A tryptophan on a loop is the most distinctive residue of this site on a GFA family protein from Pseudomonadota, the target of an 89-residue minibinder. All structures and binding effects described here were computed, and none was measured.

Target sequence: MEGHCLCGAVRFSAPDAKDIGVCHCGFCRRWGGGPLLATHCGTSVSFTGAERITVYASSGWAERAFCNQCGTHLYYRLLATGEYFIPAGTSIRTTW

Starting binder: GKVRVIPVVAPNGEEYYVHLYYEEKYEKPVEELLSSKSSENFIKSSLFGFIHEHEDGDTVDILFKDKIIRFIKEKGKNPNEIIVDVKVQ

In silico complex, binder last:
């Protein structure tokens, strides 16, 4: 599975993920303006253009990252496990 | 109704007990999800959220097979006991 931010400066690669979830919590709604529709991508996610990634420690348990050029949200990462949740819309794949 | 209790140990060693409550009519799809190896890590990560980040009423949906399985955090009575209602759509 591959994807990129809106401006293309940040790209990612991950194993193909089949699990899709929707988180309706207050953090997700405030961060993105609505529920977070994301794929669970595990720990094996790689990025190019990382100098354009800004990471925000949204709690003691998680960090959220976005492209600092275009603002595209790139991931939620659970610190206890290192697991990534990537907004489904950043993937090149158009069907799920 | 049915209840499934899942123990979760935080990195600092604190123990939490997540109580999943669901109506008997939902038992088959819920137990199939909970026993699924392919969804195991997604479920674990979601339980971590219910313990550490979510407020009462916060909801996570998991798309599993042809169903939407909805987890809703409810008000708990004890700090280490997390109450989650599970519904299937």
């Amino acid at each position: 599975m591959e994807g990129h931010c809106l401006c293309g400066a940040v790209r990612f690669s991950a194993p193909d993920a089949k699990d899709i979830g929707v988180c309706h919590c207050g953090f997700c709604r405030r961060w993105g303006g609505g529920p977070l529709l994301a794929t669970h991508c595990g720990t094996s996610v790689s990025f190019t253009g990382a100098e354009r990634i800004t990471v925000y420690a949204s709690s003691g348990w998680a960090e959220r990252a976005f492209c600092n050029q275009c603002g595209t949200h790139l991931y939620y990462r659970l610190l206890a496990t290192g697991e990534y949740f990537i907004p489904a819309g950043t993937s090149i794949r158009t069907t799920w | 109704g049915k209840v499934r209790v899942i123990p979760v140990v935080a990195p600092n060693g604190e123990e939490y007990y997540v109580h999943l409550y669901y109506e008997e009519k939902y038992e088959k799809p819920v137990e199939e999800l909970l026993s699924s190896k392919s969804s195991e890590n997604f479920i674990k990560s979601s339980l971590f959220g219910f313990i550490h980040e979510h407020e009462d009423g916060d909801t996570v949906d998991i798309l599993f097979k042809d169903k939407i399985i909805r987890f809703i955090k409810e008000k708990g009575k004890n700090p280490n006991e997390i109450i989650v209602d599970v519904k299937v759509q």

That tryptophan, target Trp61, lay against binder Pro11, His52 and Glu53. From the binder's second helix, Glu53 also hydrogen-bonded to target Ser59 and Tyr76, while Phe42 and Phe48 covered separate patches. The binder's third strand paired with the target backbone at Ile20, Val22 and His24. Each design was made from the current lead, initially this binder, and compared with it.

With E53Q/V60A, predicted binding was much weaker. Binder Gln53 kept the hydrogen bonds to target Ser59 and Tyr76 but no longer fitted closely against Ser59 and Trp61. Binder Ala60, like the valine, only grazed target Val22 and Cys23. Losing the charge may have mattered, as may losing a good strand-forming residue.

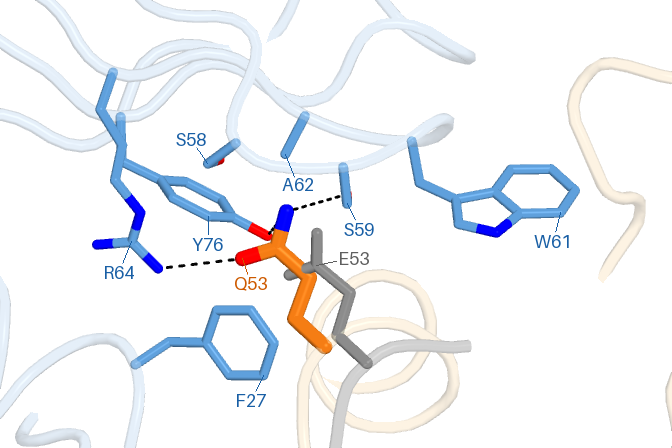
E53Q near target Ser59, Trp61 and Tyr76, with the old side chain gray, the new one orange and target residues blue. Only one of the repeated predictions is pictured each time, with dashes for its possible hydrogen bonds; the discussion ignores those that don't recur across predictions.

P11L/D58E was expected to hurt. Binder Leu11 reached target Ala80 as well as Trp61, and binder Glu58 stayed on target Cys25 while adding a hydrogen bond to the Gly26 backbone. However, binder Phe42 lost contact with target Asp19 and Ile20, and binder Thr59 stopped resting on target His24, which may have outweighed the local gains.

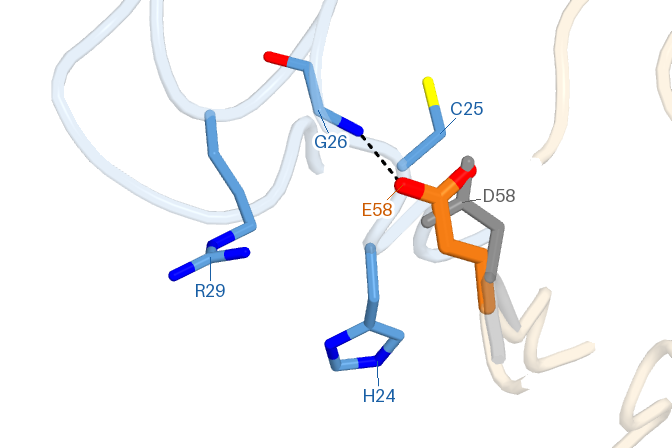
D58E beside target Cys25, Gly26 and Arg29.

The predicted effect of H54W/D58V was negative. Both new side chains still touched target Cys25, so making these positions more hydrophobic brought them no new partners. Elsewhere, binder Phe50 met target Tyr76, but binder Phe42 left target Asp19 and Ile20, and binder Phe48 left target Leu78, suggesting a less well seated helix.

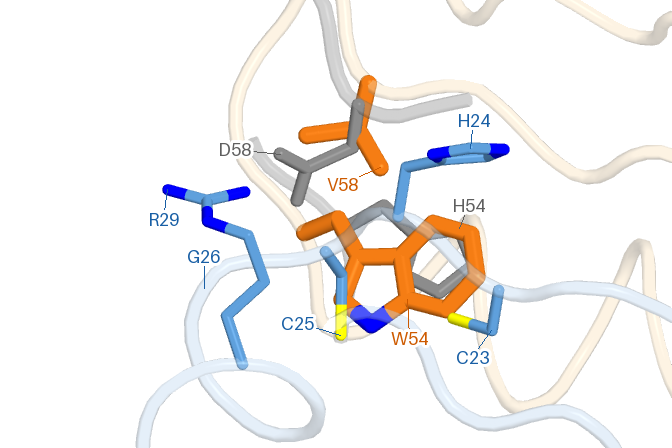
H54W and D58V around target His24, Cys25 and Gly26.

E53W/L63K made the modelled interaction much weaker. The binder could not be placed reliably, so only the old contacts offered clues. Tryptophan could not accept hydrogen bonds from target Ser59 and Tyr76 as glutamate could, and lysine put a charge where binder Leu63 had lain against hydrophobic target Ile20.

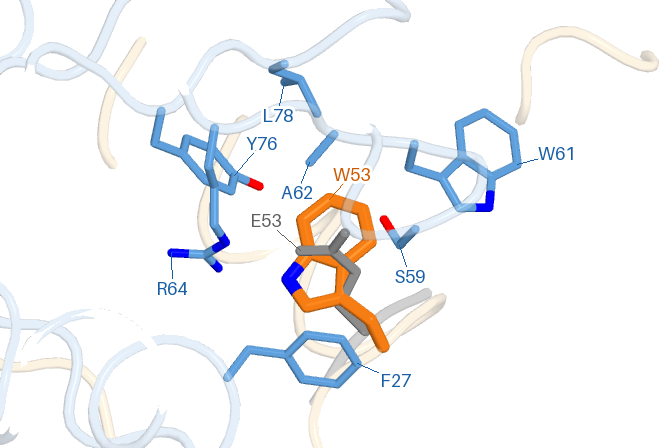
E53W with target Ser59, Trp61 and Tyr76.

The F48K design was predicted to bind more weakly. Binder Phe48 had covered target Leu78 and Ala80, whereas lysine merely brushed target Thr81, and binder Glu53 also lost its contact with target Trp61. As a lone replacement, this tied the loss to position 48, probably because that nonpolar patch suits a ring better than a flexible, charged chain.

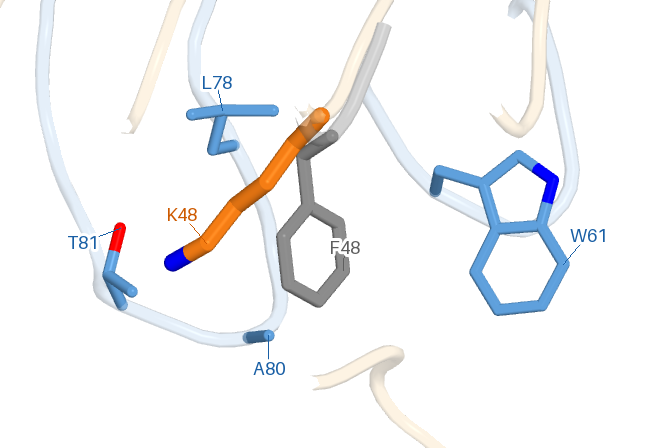
F48K near target Leu78, Ala80 and Thr81.

F42P/R70G was expected to hurt badly, and it gave no trustworthy complex. Binder Phe42 had spanned target Asp19, Ile20, Gly21, His40 and Phe85, while binder Arg70 had hardly reached target His24. Proline removed that broad ring and tends to disrupt helices, though glycine could also have loosened the binder's fourth strand.

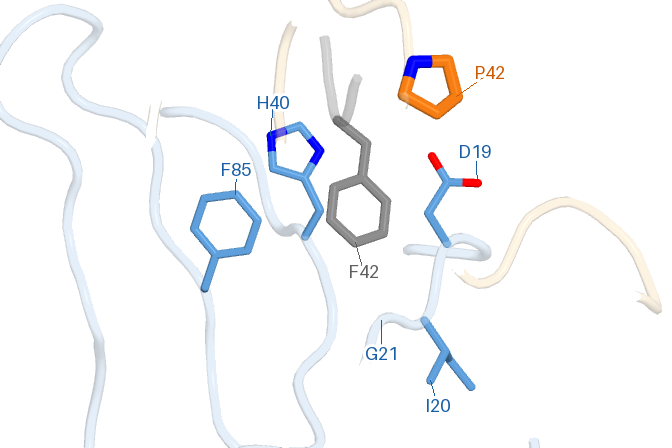
F42P overlaid on the earlier design's pose, with target Asp19, His40 and Phe85.

For H54E/D61A, the predicted effect was strongly negative, with the binding arrangement left uncertain. Binder His54 had touched target Cys25 from a loop. Binder Asp61 had paired with and leaned on target Val22 while hydrogen-bonding to His24. Alanine can still pair through its backbone but has no polar side chain, a plausible cost that could not be separated from the new charge at 54.

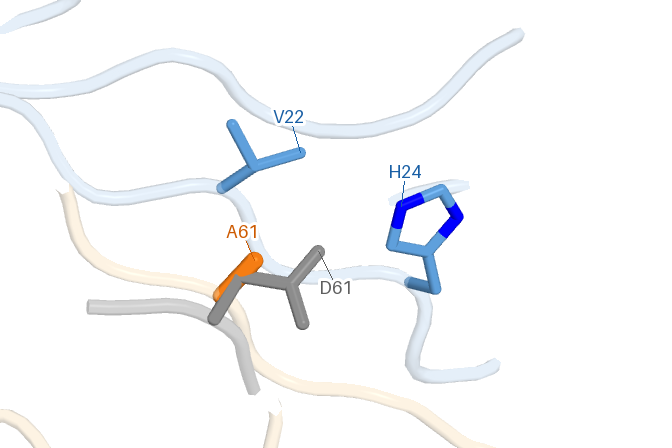
D61A next to target Val22 and His24.

After S39N/F48N, predicted binding was much weaker. Binder Asn39 turned a glancing contact with target Asp19 into a hydrogen bond, but binder Asn48 gave up target Leu78 and Ala80 and found no lasting partner. Binder Phe42 and Glu53 also lost target Ile20 and Trp61, respectively. This agreed with F48K in suggesting that position 48 needs hydrophobic bulk.

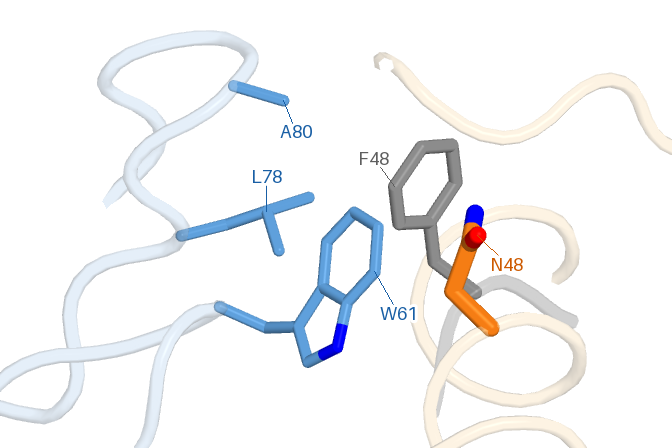
F48N with target Trp61, Leu78 and Ala80.

P11A/V60M left predicted binding about the same and was not kept. Binder Ala11 only skimmed target Trp61 and Ala80, where proline had sat firmly on the tryptophan. Binder Met60 remained as marginal to target Val22 and Cys23 as valine had been. Unless opposing effects cancelled, the proline contact was dispensable.

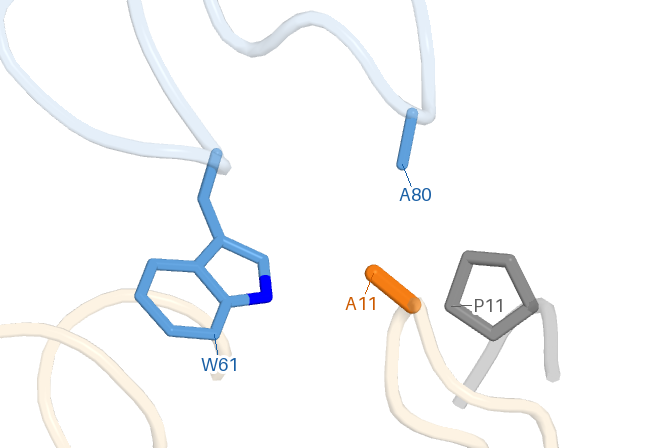
P11A beside target Trp61 and Ala80.

D58E/L63K had a strongly negative predicted effect, and no dependable docking emerged. These replacements lay toward opposite ends of the binder's third strand, where Asp58 had touched target Cys25 and Leu63 had paired with and rested on target Ile20. Each had already appeared in a design predicted to bind more weakly, so neither could be blamed alone, although a charge beside Ile20 was again a reasonable suspect.

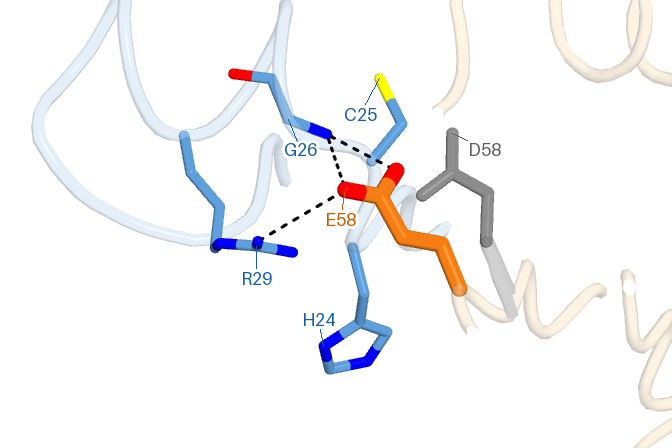
D58E near target His24, Cys25, Gly26 and Arg29.

With Y21K/T59S, the modelled interaction got stronger, and this design became the current lead. Binder position 21, on the second strand, had no lasting contact with the target before or after. Binder Ser59 kept the backbone hydrogen bond to target His24 but lacked threonine's close fit against it. These contacts did not explain the gain.

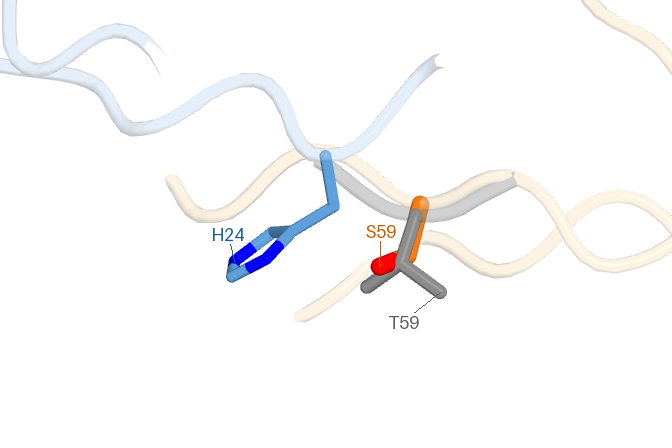
T59S next to target His24.

K44Q/V60S was predicted to bind far more weakly, and its position on the target was unresolved. In the current lead, binder Lys44 only grazed target Thr81, but binder Val60 now rested on target Cys23. Since designs with alanine or serine at 60 fared poorly and the one with methionine held level, a sizeable nonpolar residue may matter there, although each came with a second replacement.

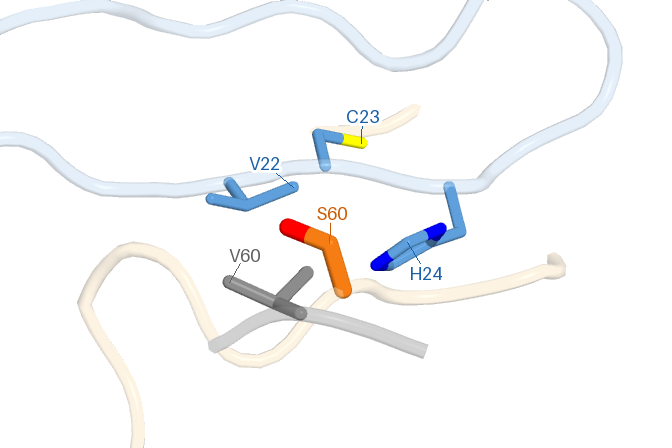
V60S near target Val22, Cys23 and His24.

A10K/N41M had a negative predicted effect. Binder Lys10 lost alanine's faint contact with target Trp61, while binder Met41 settled against target Glu83, which asparagine had only brushed. Hydrogen bonds also appeared from binder Ser45 to target Glu83 and from binder Glu53 to the backbone of target Ala62. The contacts therefore gave no clear reason for the decline.

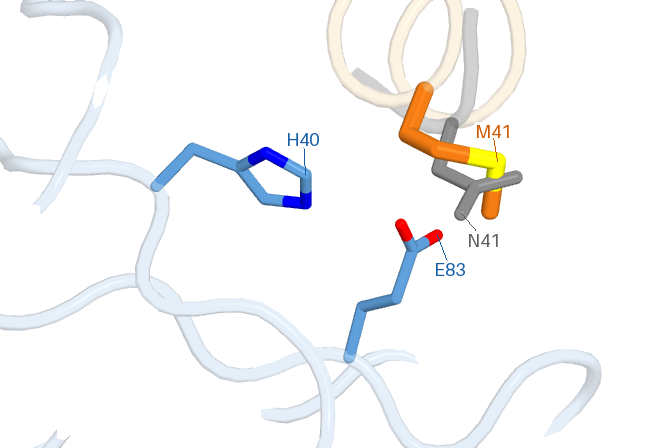
N41M with target His40 and Glu83.

F50M was expected to help, and it joined Y21K/T59S in the current lead. Neither side chain engaged the target steadily, so the benefit was probably indirect, perhaps through the seating of the second helix. Binder Phe48 gained target Trp61, and binder Asp58 formed a salt bridge with target Arg29. Meanwhile, binder Pro11, Phe48 and Glu53 lost close packing with target Trp61, Thr81 and Ser59, respectively.

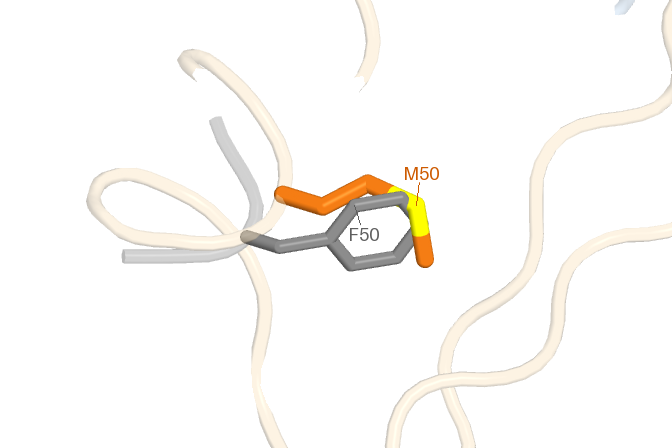
F50M, with no target residue near enough to be drawn.

The S46V/S59K design was predicted to bind more tightly and took over as the current lead. Binder Val46 lacked serine's light touch on target Phe85. Binder Lys59 retained the backbone bond to target His24 and also lay against that residue, as its long methylene chain allows. Binder Glu53 gained target Phe27, although the salt bridge to target Arg29 and the contact of binder Phe42 with target Ile20 disappeared. Either replacement could have supplied the benefit.

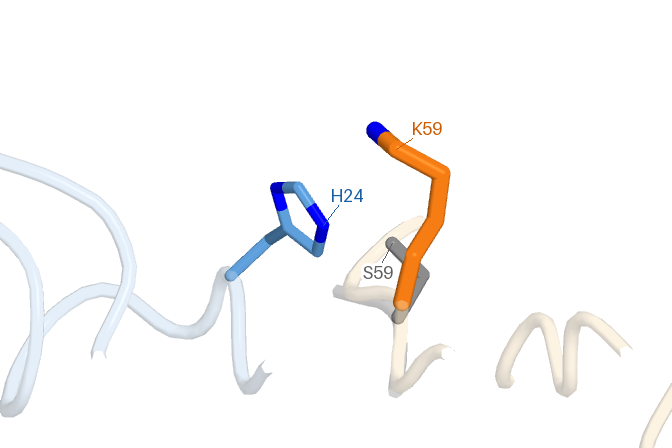
S59K beside target His24.

With L63F, predicted binding was essentially unchanged, and leucine stayed. Binder Phe63 preserved the backbone pairing and side-chain contact with target Ile20 and extended to Val22, but binder Asp61 stopped leaning on Val22. The larger ring appeared to trade one contact for another while keeping the position hydrophobic.

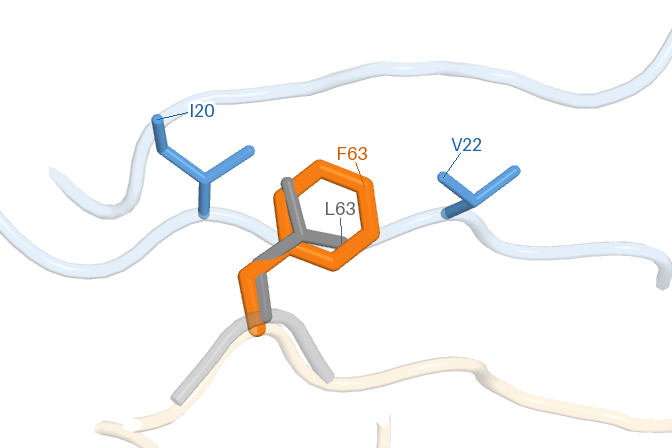
L63F with target Ile20 and Val22.

P11H/D61S made the modelled interaction far weaker, leaving no reliable picture of the complex. In the current lead, binder Pro11 sat against target Trp61 and Ala80, and binder Asp61 engaged target Val22 and His24. Both designs that removed this aspartate fared very poorly, which pointed to its hydrogen bond with His24, though a bulky histidine at 11 could also have contributed.

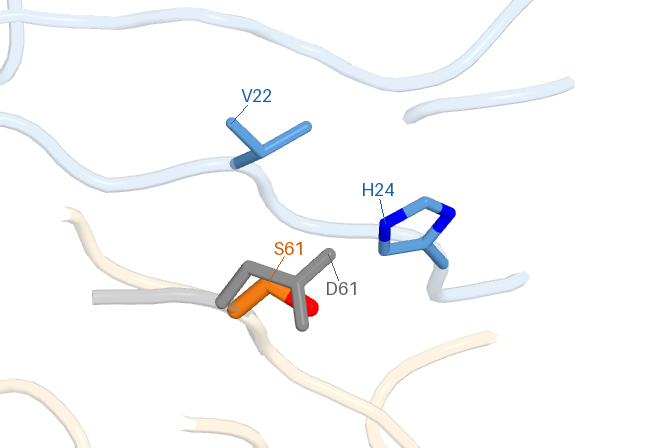
D61S overlaid on the earlier design's pose, with target Val22 and His24.

S45M/R70Y was expected to hurt greatly, and the binder's placement was again uncertain. Binder Ser45 had fitted against target Phe85, so the much longer methionine may have crowded that face of the helix. Binder Arg70 had only skimmed target His24, but both designs that replaced it lost a dependable pose, so a role for the arginine could not be excluded.

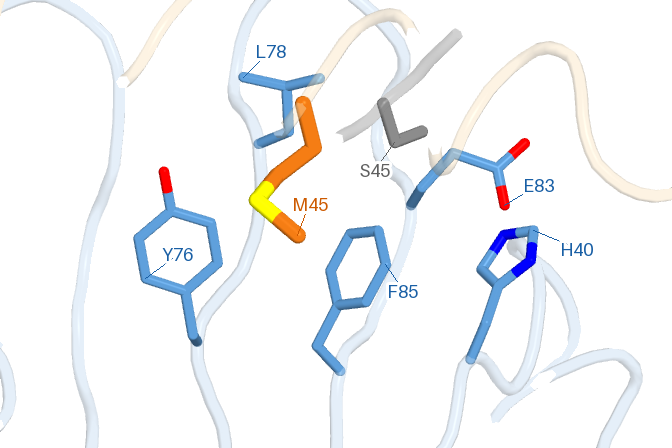
S45M among target His40, Glu83 and Phe85.

The best design overall was the one produced by S46V/S59K. Relative to the starting binder it carried Y21K/S46V/F50M/T59K, with position 59 having passed through serine, and its predicted binding was much stronger, with a confidently modelled interface.

Final binder: GKVRVIPVVAPNGEEYYVHLKYEEKYEKPVEELLSSKSSENFIKSVLFGMIHEHEDGDKVDILFKDKIIRFIKEKGKNPNEIIVDVKVQ

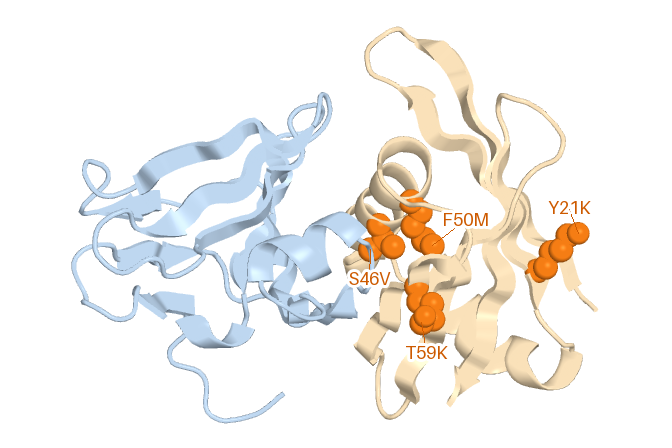
The final complex, with the target pale blue, the binder pale orange and the side chains that differ from the start shown as orange spheres.

For this target, the predictions favored a binder that paired a strand with target Ile20, Val22 and His24 and laid a helix over the neighboring surface. On the strand, they favored a hydrophobic residue at binder position 63 (leucine or phenylalanine), aspartate at 61 for the hydrogen bond to target His24, and a sizeable nonpolar residue at 60. Binder position 59 kept its backbone bond as threonine, serine or lysine. On the helix, they favored phenylalanine at 48 over target Trp61, Leu78 and Ala80, phenylalanine at 42 against target His40 and Phe85, glutamate at 53 toward target Ser59 and Tyr76, and probably a small residue at 45. Methionine was preferred to phenylalanine at 50 despite having no steady target contact.

The predictions argued against polar or charged replacements at binder position 48, lysine at 63, proline at 42, shrinking Val60, and giving up Glu53 or Asp61. Only the preferences at 48 and 50 and the tolerance for phenylalanine at 63 rested on single replacements, while the rest were inferred from pairs.